The surface this nanobody covers is largely nonpolar, built from strands, their connecting loops and a few helical residues. It belongs to a transcription elongation factor GreA/GreB C-terminal domain-containing protein from Colwelliaceae. Every structure and outcome described here is computed, and none is measured.

Target sequence: MKKPKLIISHEDYDGLHSMIENEEFAPSHALLIDELERAKTVDKVKLPSNVVRMNSTVTFTMLSTQKTFALKLVYPKDTKETGTLSILTPVGSALIGLSIGQEIEWPLGNSKTTIVHIDSIEYSE

Starting nanobody: QLQLVESGGGLVQAGGSMRLSCAASRNDGIWSMGWHRQAPGKQRELVAKIVGSSTDYADSVKGRFTISRDNTKNTVYLQMNSLKVEDTAVYYCAALFIFEYHPYWGQGTQVTVSS

This is the structural model for those sequences.
């Protein structure tokens, strides 16, 4: 099932678009480009606080493994050994724009799918 | 740590067939697997990849090569038919984890197509 239309702040749209222009091919790059082409941009103040955005820390559960993760969604340049999740990773590109309590069915490479559940979001400037 | 073990390469006559295999030491968290190749003096290029049930091929191999996966053995295959001298290259298996940006690479296997 395709992810619904992305609703994103003007600031994050510009940052993602700029990042894509400066990065070469990555496996998840095409997914993110498609999402941005369909995106609706809004003022930062109009984006609900329960929506995943760049630099938010997302707690999410992958129901196929029942594992829970708490990772900060970042641009590649801000990636650290622990605690961060690059927007260019398969999981990172899937999370942007989802809301707390939302579930999305997401394909795994082993012909199975999993449901990703958004448990909580923490964002600070 | 993930290990990718390639097999099946070698010498084959033009017009012939060959199947490459790549076994992954584990399959948890792998999002995509695929094959790239590098001919002498050229850059490494994507040959084929598989994500879930979706496949993608380089134009130069469409209709001749088929990628498939056996999840019970954590193995991806590249069936190469109607081989051409231009297909001569080192073929590398690649795997991308769901939390990783850069793929893991195998050591490569030589495929030589003679006329």
């Amino acid at each position: 099932m395709k992810k619904p239309k992305l609703i994103i702040s003007h600031e994050d749209y510009d940052g993602l678009h700029s990042m894509i222009e400066n990065e070469e091919f990555a496996p998840s790059h095409a997914l993110l480009i498609d999402e941005l082409e369909r995106a609706k941009t809004v003022d930062k103040v109009k984006l609900p606080s329960n929506v995943v955005r760049m630099n938010s820390t997302v707690t999410f559960t992958m129901l196929s493994t029942q594992k829970t993760f708490a990772l900060k969604l970042v641009y590649p340049k801000d990636t650290k050994e622990t605690g961060t999740l690059s927007i260019l990773t398969p999981v990172g590109s899937a999370l942007i724009g989802l809301s707390i309590g939302q579930e999305i069915e997401w394909p795994l490479g082993n012909s199975k799918t999993t449901i990703v559940h958004i448990d909580s979001i923490e964002y600070s400037e | 740590q993930l290990q990718l073990v390639e097999s099946g390469g070698g010498l084959v006559q033009a017009g012939g067939s060959m199947r490459l295999s790549c076994a992954a030491s584990r399959n948890d968290g792998i999002w995509s697997m695929g094959w790239h190749r590098q001919a002498p003096g050229k850059q490494r290029e994507l040959v084929a990849k598989i994500v879930g049930s979706s496949t993608d091929y380089a134009d130069s191999v469409k209709g001749r090569f088929t990628i498939s996966r056996d999840n019970t053995k954590n193995t991806v295959y590249l069936q190469m038919n109607s081989l051409k001298v231009e297909d001569t290259a080192v073929y590398y298996c690649a795997a991308l984890f769901i939390f990783e940006y850069h793929p893991y690479w195998g050591q490569g296997t030589q495929v030589t197509v003679s006329s």

Numbering runs sequentially along each chain, without an antibody scheme, and CDR1, CDR2 and CDR3 are the nanobody's binding loops. Each trial mutates the running best and is ranked against it. At first that is the starting design, which cannot be placed on the target with confidence.

Trial 1 incorporates Y101E, in CDR3, which is predicted to boost affinity greatly. The binder now takes up a defined position, with its Glu101 lying against target Pro76, Ser86 and Leu88 and forming a hydrogen bond to the serine. Glutamate plausibly suits this mixed patch because it offers both a nonpolar stem and a polar tip. The variant becomes the running best.

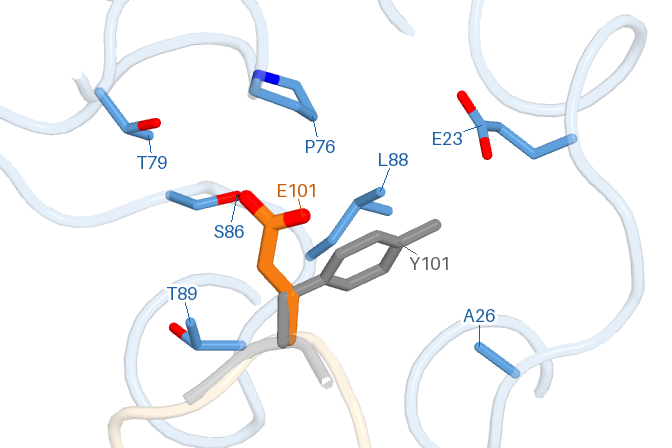
Y101E, with the old side chain in gray, the new one in orange, and target residues including Pro76, Ser86 and Leu88 in blue. These views use one predicted model apiece and draw its polar contacts as dashes; some don't hold up in repeat predictions, and the text doesn't count them.

In trial 2, E101F is predicted to hinder binding severely. The glutamate's hydrogen bond to target Ser86 is no longer possible, and the complex cannot be modelled reliably. Phenylalanine resembles the starting tyrosine, so an aromatic ring may fit poorly here. The binder keeps Glu101.

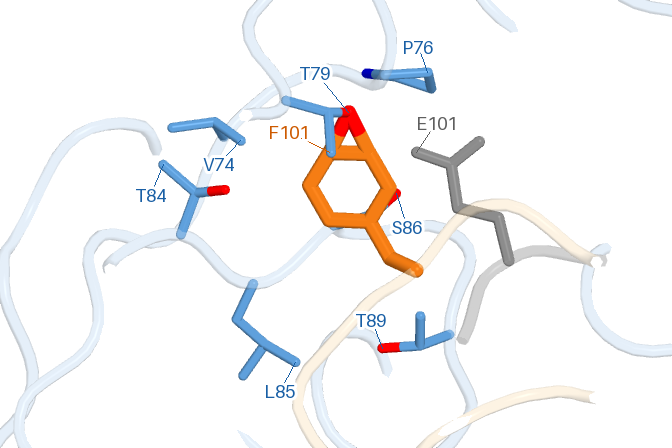
E101F beside target Pro76, Leu85 and Ser86.

Trial 3 pairs L96T with I98L in CDR3, and the predicted effect is affinity-reducing. Binder Thr96 touches target Pro27 and Pro90, as leucine does. Binder Leu98 keeps the isoleucine's contacts with target Val91 and Leu108, including a backbone hydrogen bond to the valine, but loses target Met62. A new contact between binder Arg44 and target Phe25 does not compensate. Either the more polar threonine or the leucine's different branching could be responsible, and neither mutation is kept.

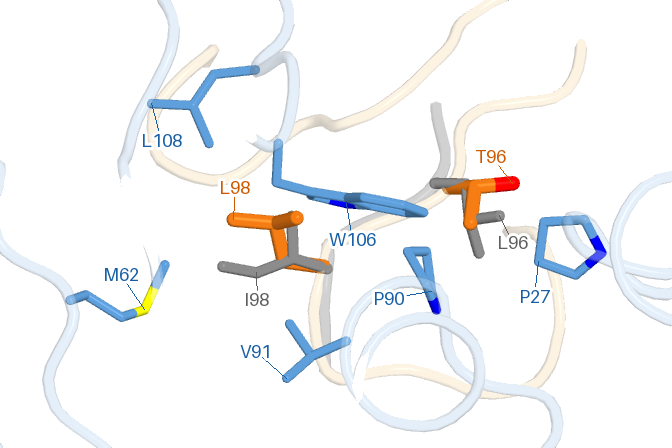
L96T and I98L with target Pro27, Met62, Pro90 and Val91.

Trial 4 sets E101N against the running best, and the better predicted binder is the running best, by far. Where glutamate rests on target Pro76, Ser86 and Leu88, asparagine gives no dependable placement. Polarity alone therefore seems insufficient at this position.

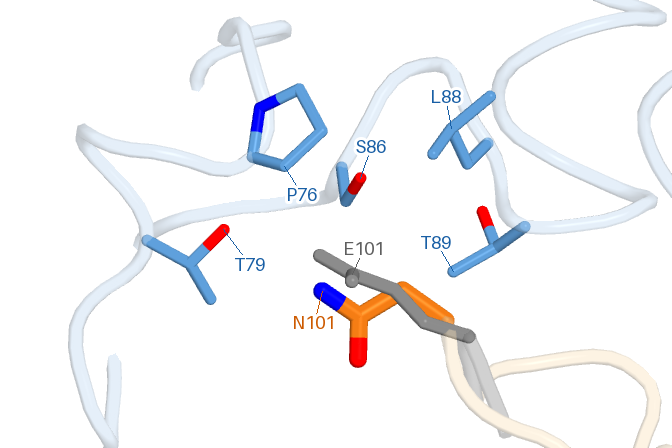
E101N near target Pro76, Ser86 and Leu88.

Incorporating E101V in trial 5 is expected to leave affinity about the same. Binder Val101 retains target Leu88 but gives up target Pro76 and Ser86, hydrogen bond included. Neither that bond nor the charge appears essential. What valine and glutamate may share is enough aliphatic surface to meet the leucine without the bulk of a ring. With no clear gain, Glu101 stays in the binder.

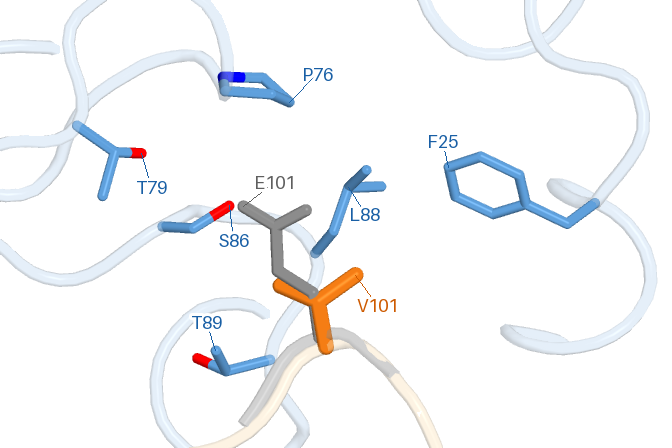
E101V near target Pro76, Leu88 and Thr89.

In trial 6, G52F in CDR2 together with I98F is predicted to hinder binding. Binder Gly52 only grazes target Pro107, Leu108, Gly109 and Ser111, whereas its replacement presses on target Trp106, Pro107 and Thr113. Binder Phe98 holds on to target Val91 but loses Met62 and Leu108. Elsewhere, binder Ile30 loses its backbone hydrogen bond to target Gly109, and binder Arg69 and Phe99 part from target Asn110 and Phe60, respectively. Added bulk at either site may disturb the surrounding fit, and the pair is dropped.

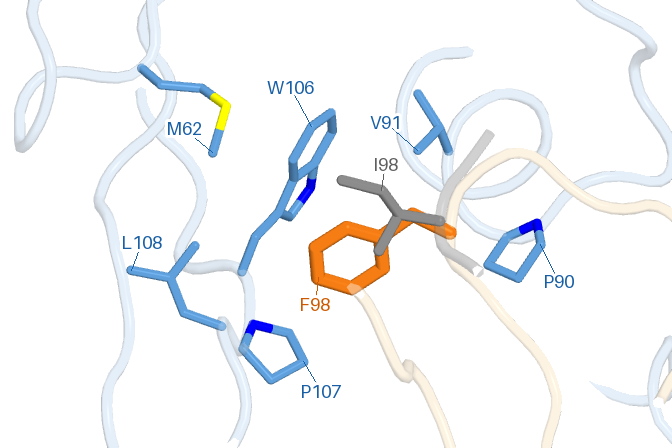
I98F among target Met62, Val91, Trp106 and Leu108.

Trial 7 combines I98S and F99A, a pair computed to be affinity-reducing. Binder Phe99, in CDR3, sits in a hydrophobic pocket formed by target Phe60, Met62, Phe69, Leu71, Leu85 and Val91, whereas alanine merely brushes target Leu85 and Thr89. Binder Ser98 keeps only the backbone bond to target Val91, and the nanobody shifts. Emptying the pocket is a likely cost, though the two effects cannot be separated. The running best stands.

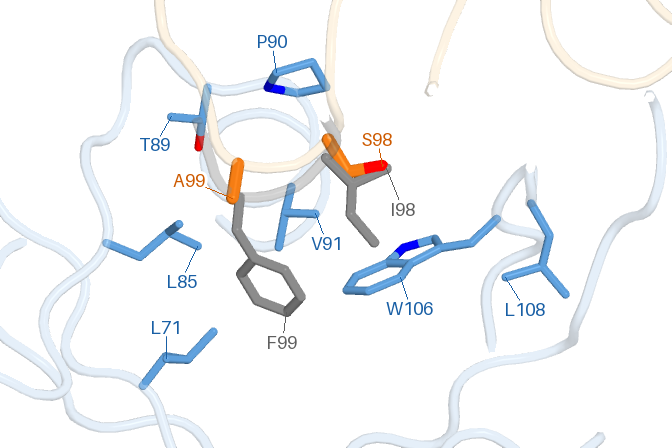
I98S and F99A with target Leu71, Leu85, Thr89 and Val91.

Between the running best and the L96A, I98W variant of trial 8, the prediction favors the running best. Binder Ala96 still reaches target Pro27 but no longer Pro90. Binder Trp98 trades target Met62 for Pro90, Trp106 and Pro107, and binder Arg44 meets target Phe25. Binder Trp31, however, loses target Trp106, so the new ring may compete with it for the same surface. Added contacts need not add up to a better interface.

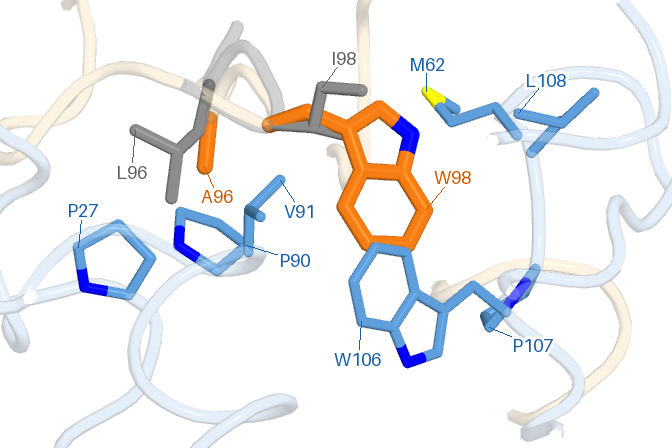
L96A and I98W with target Pro27, Pro90, Trp106 and Pro107.

Incorporating S32R, in CDR1, with E101N in trial 9 is predicted to reduce affinity sharply. Binder Ser32 has no lasting target contact to lose, but the glutamate's hold on target Pro76, Ser86 and Leu88 is removed, and no reliable complex emerges. E101N does similar harm alone, so we learn only that arginine fails to rescue it. Both are discarded.

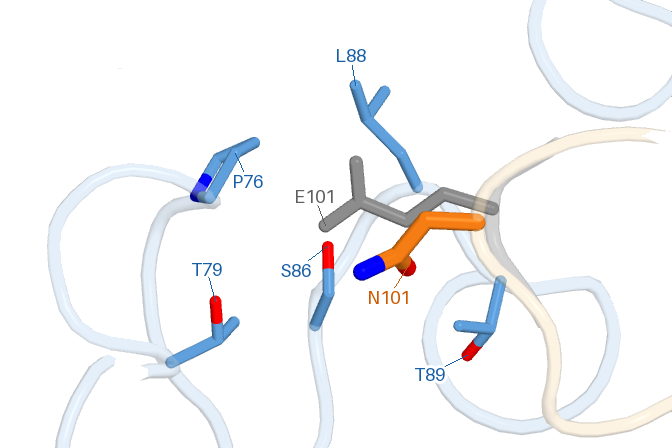
E101N, laid onto the earlier design's pose, near target Pro76, Ser86 and Leu88.

In trial 10, E101W is expected to hinder binding greatly. With tryptophan replacing the glutamate beside target Ser86 and Leu88, the binder's position becomes uncertain, as it is with tyrosine and phenylalanine. This strengthens the inference that the patch accommodates rings poorly, and glutamate remains.

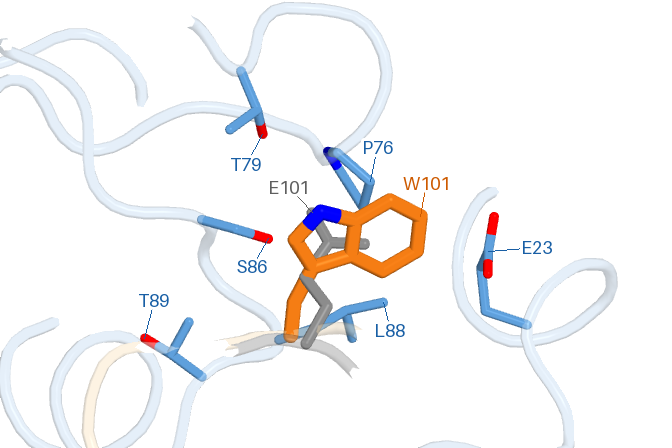
E101W beside target Pro76, Thr79, Ser86 and Leu88.

Trial 11 makes E100L in CDR3, and its predicted effect is affinity-reducing. Both side chains only skim target Thr89 and Pro90, so the contacts do not explain the loss. A charged residue may simply suit a spot with so little packing. The binder keeps Glu100.

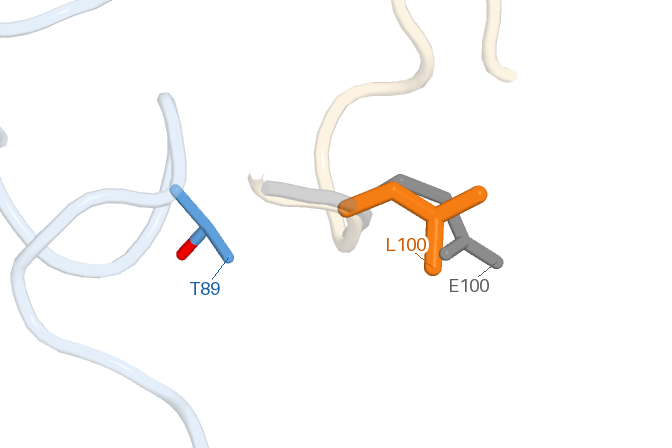
E100L beside target Thr89.

Trial 12 compares the F97L, I98A variant with the running best, and the better predicted binder is the variant. Binder residue 97, in CDR3, lightly touches target Pro90 in both. Binder Ala98 preserves the backbone bond to target Val91 while shedding the isoleucine's packing against target Met62, Val91 and Leu108. Binder Ile30 also loses its bond to target Gly109, and binder Arg69 and Asn71 leave target Asn110. These losses do not account for an improvement, and neither mutation can be credited alone. Both enter the new running best.

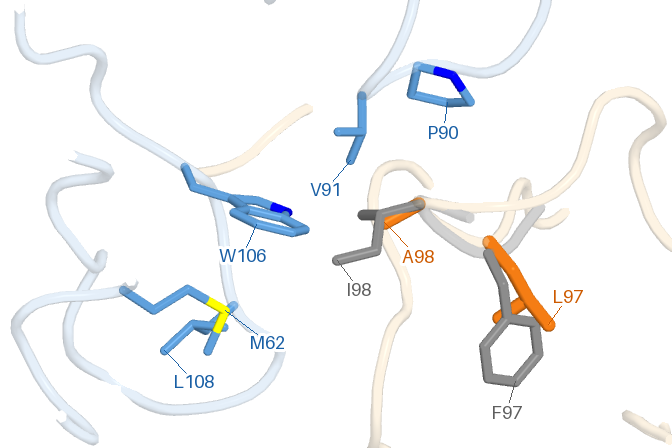
F97L and I98A with target Met62, Pro90, Val91 and Leu108.

Incorporating F99Q in trial 13 is predicted to reduce affinity drastically. The phenylalanine lies against target Phe60, Phe69, Leu71, Leu85 and Val91, while the glutamine variant has no trustworthy placement. Burying an amide among nonpolar side chains probably costs its hydrogen bonds to water with little in return. The binder retains Phe99.

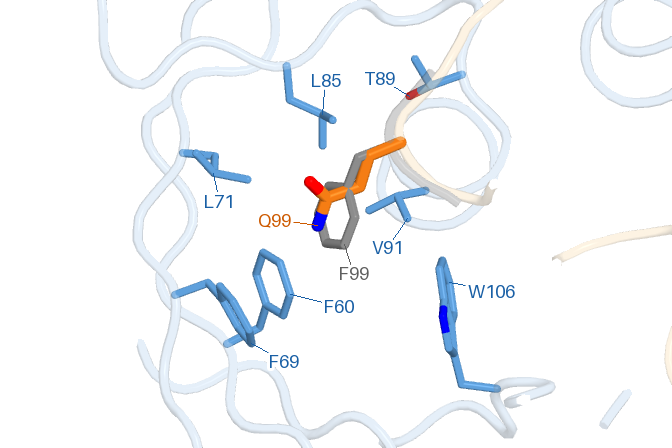
F99Q among target Phe60, Phe69, Leu71 and Leu85.

In trial 14, L96M with F99I is predicted to hinder binding severely. Binder Leu96 on target Pro90 and binder Phe99 in its pocket give way to a complex too uncertain to read. Isoleucine is hydrophobic but may lack the ring's reach and shape, although methionine could also contribute. Neither is carried forward.

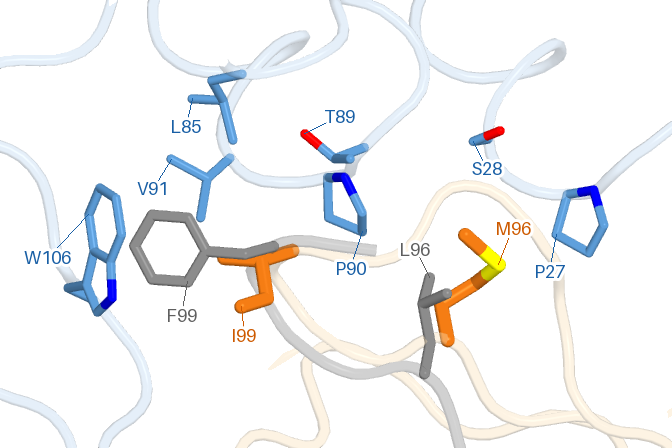
L96M and F99I with target Pro27, Leu85, Pro90 and Val91.

Trial 15 makes F99Y, computed to be strongly affinity-reducing. Tyrosine keeps target Leu85 and Val91 but loses Phe60, Phe69 and Leu71, and a new hydrogen bond from binder Asn71 to target Ser111 does not make up for it. The only chemical addition is a hydroxyl, which suggests that the pocket lacks room or a polar partner for one. Phenylalanine stays.

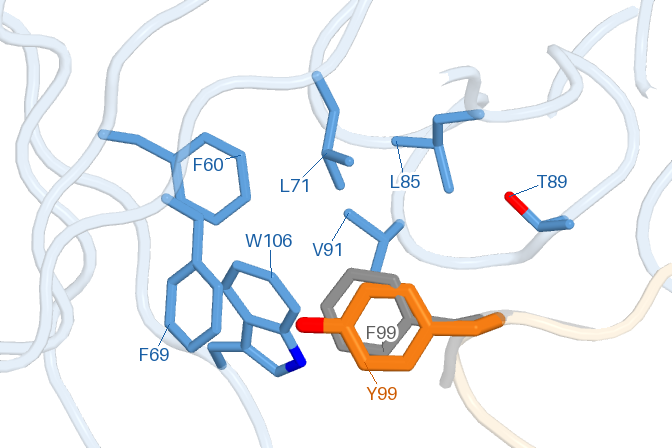
F99Y among target Phe60, Phe69, Leu71 and Val91.

Of the running best and the W31Y variant in trial 16, the variant is predicted to bind better. In CDR1, tyrosine keeps the tryptophan's contacts with target Pro90, Trp106 and Pro107 and gives up target Val91, while binder Asn71 regains target Asn110. Aromatic faces pack well against proline, and the smaller ring may preserve this while letting nearby parts of the binder settle closer. The variant becomes the running best.

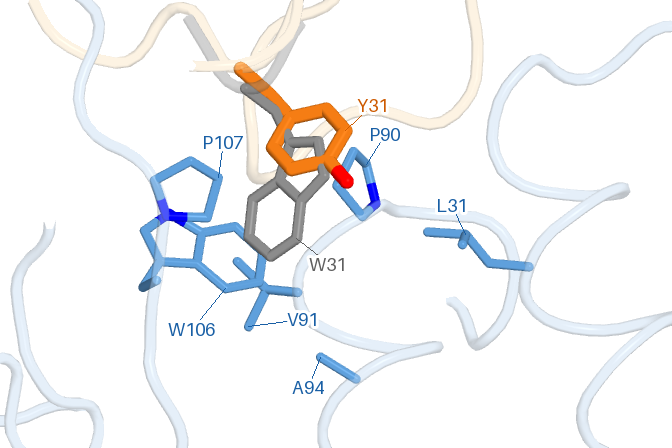
W31Y with target Pro90, Val91, Trp106 and Pro107.

Incorporating G52L in trial 17 is expected to reduce affinity. Leucine replaces the glycine's glancing contacts with packing against target Pro107 and Thr113, and binder Ala98 gains target Trp106. However, binder Val51 loses target Pro107 and binder Leu96 loses target Pro27. A large side chain here may nudge the nanobody off its other contacts, so glycine is kept.

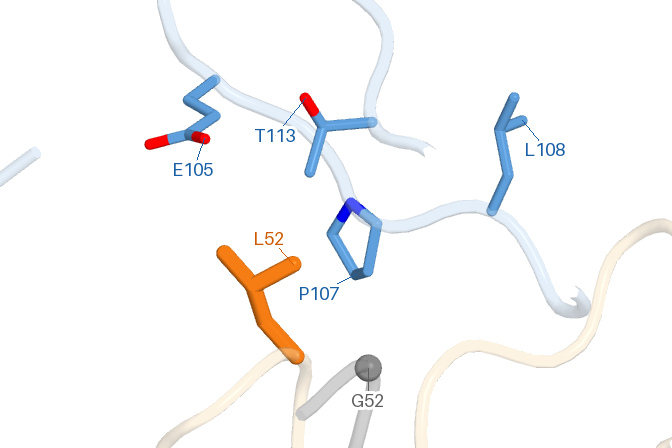
G52L beside target Pro107, Leu108 and Thr113.

The best design overall carries W31Y, F97L, I98A and Y101E. It is predicted to bind far better than the start, and its interface is modelled with confidence.

Final nanobody: QLQLVESGGGLVQAGGSMRLSCAASRNDGIYSMGWHRQAPGKQRELVAKIVGSSTDYADSVKGRFTISRDNTKNTVYLQMNSLKVEDTAVYYCAALLAFEEHPYWGQGTQVTVSS

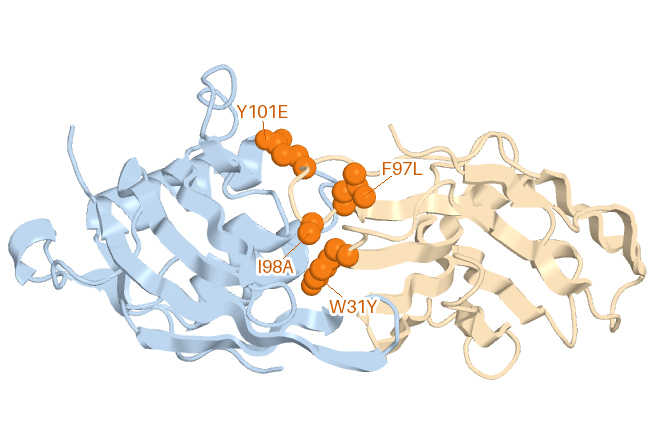
The final complex, with the target in pale blue, the binder in pale orange and side chains that differ from the start as orange spheres.

Against this target, the predictions favor an interface centered on CDR3. Binder position 99 calls for phenylalanine in the pocket of target Phe60, Phe69, Leu71, Leu85 and Val91. Binder position 101 takes glutamate or valine against target Leu88. At binder position 98, the constant feature is the backbone bond to target Val91, and alanine serves well alongside binder Leu97. Binder Leu96 and Pro103 cover target Pro27, and at binder position 31 tyrosine is preferred to tryptophan against target Pro90, Trp106 and Pro107. Binder Val51 and Ser53, with framework Arg69 and Asn71, complete the interface along the target stretch from Pro107 to Ser111.

In the binder, the predictions argue against polar groups at 99, aromatic rings or asparagine at 101, leucine in place of Glu100, and bulk in place of Gly52. Rings at 98 and replacements for Leu96 also look unpromising, though that evidence comes only from paired mutations.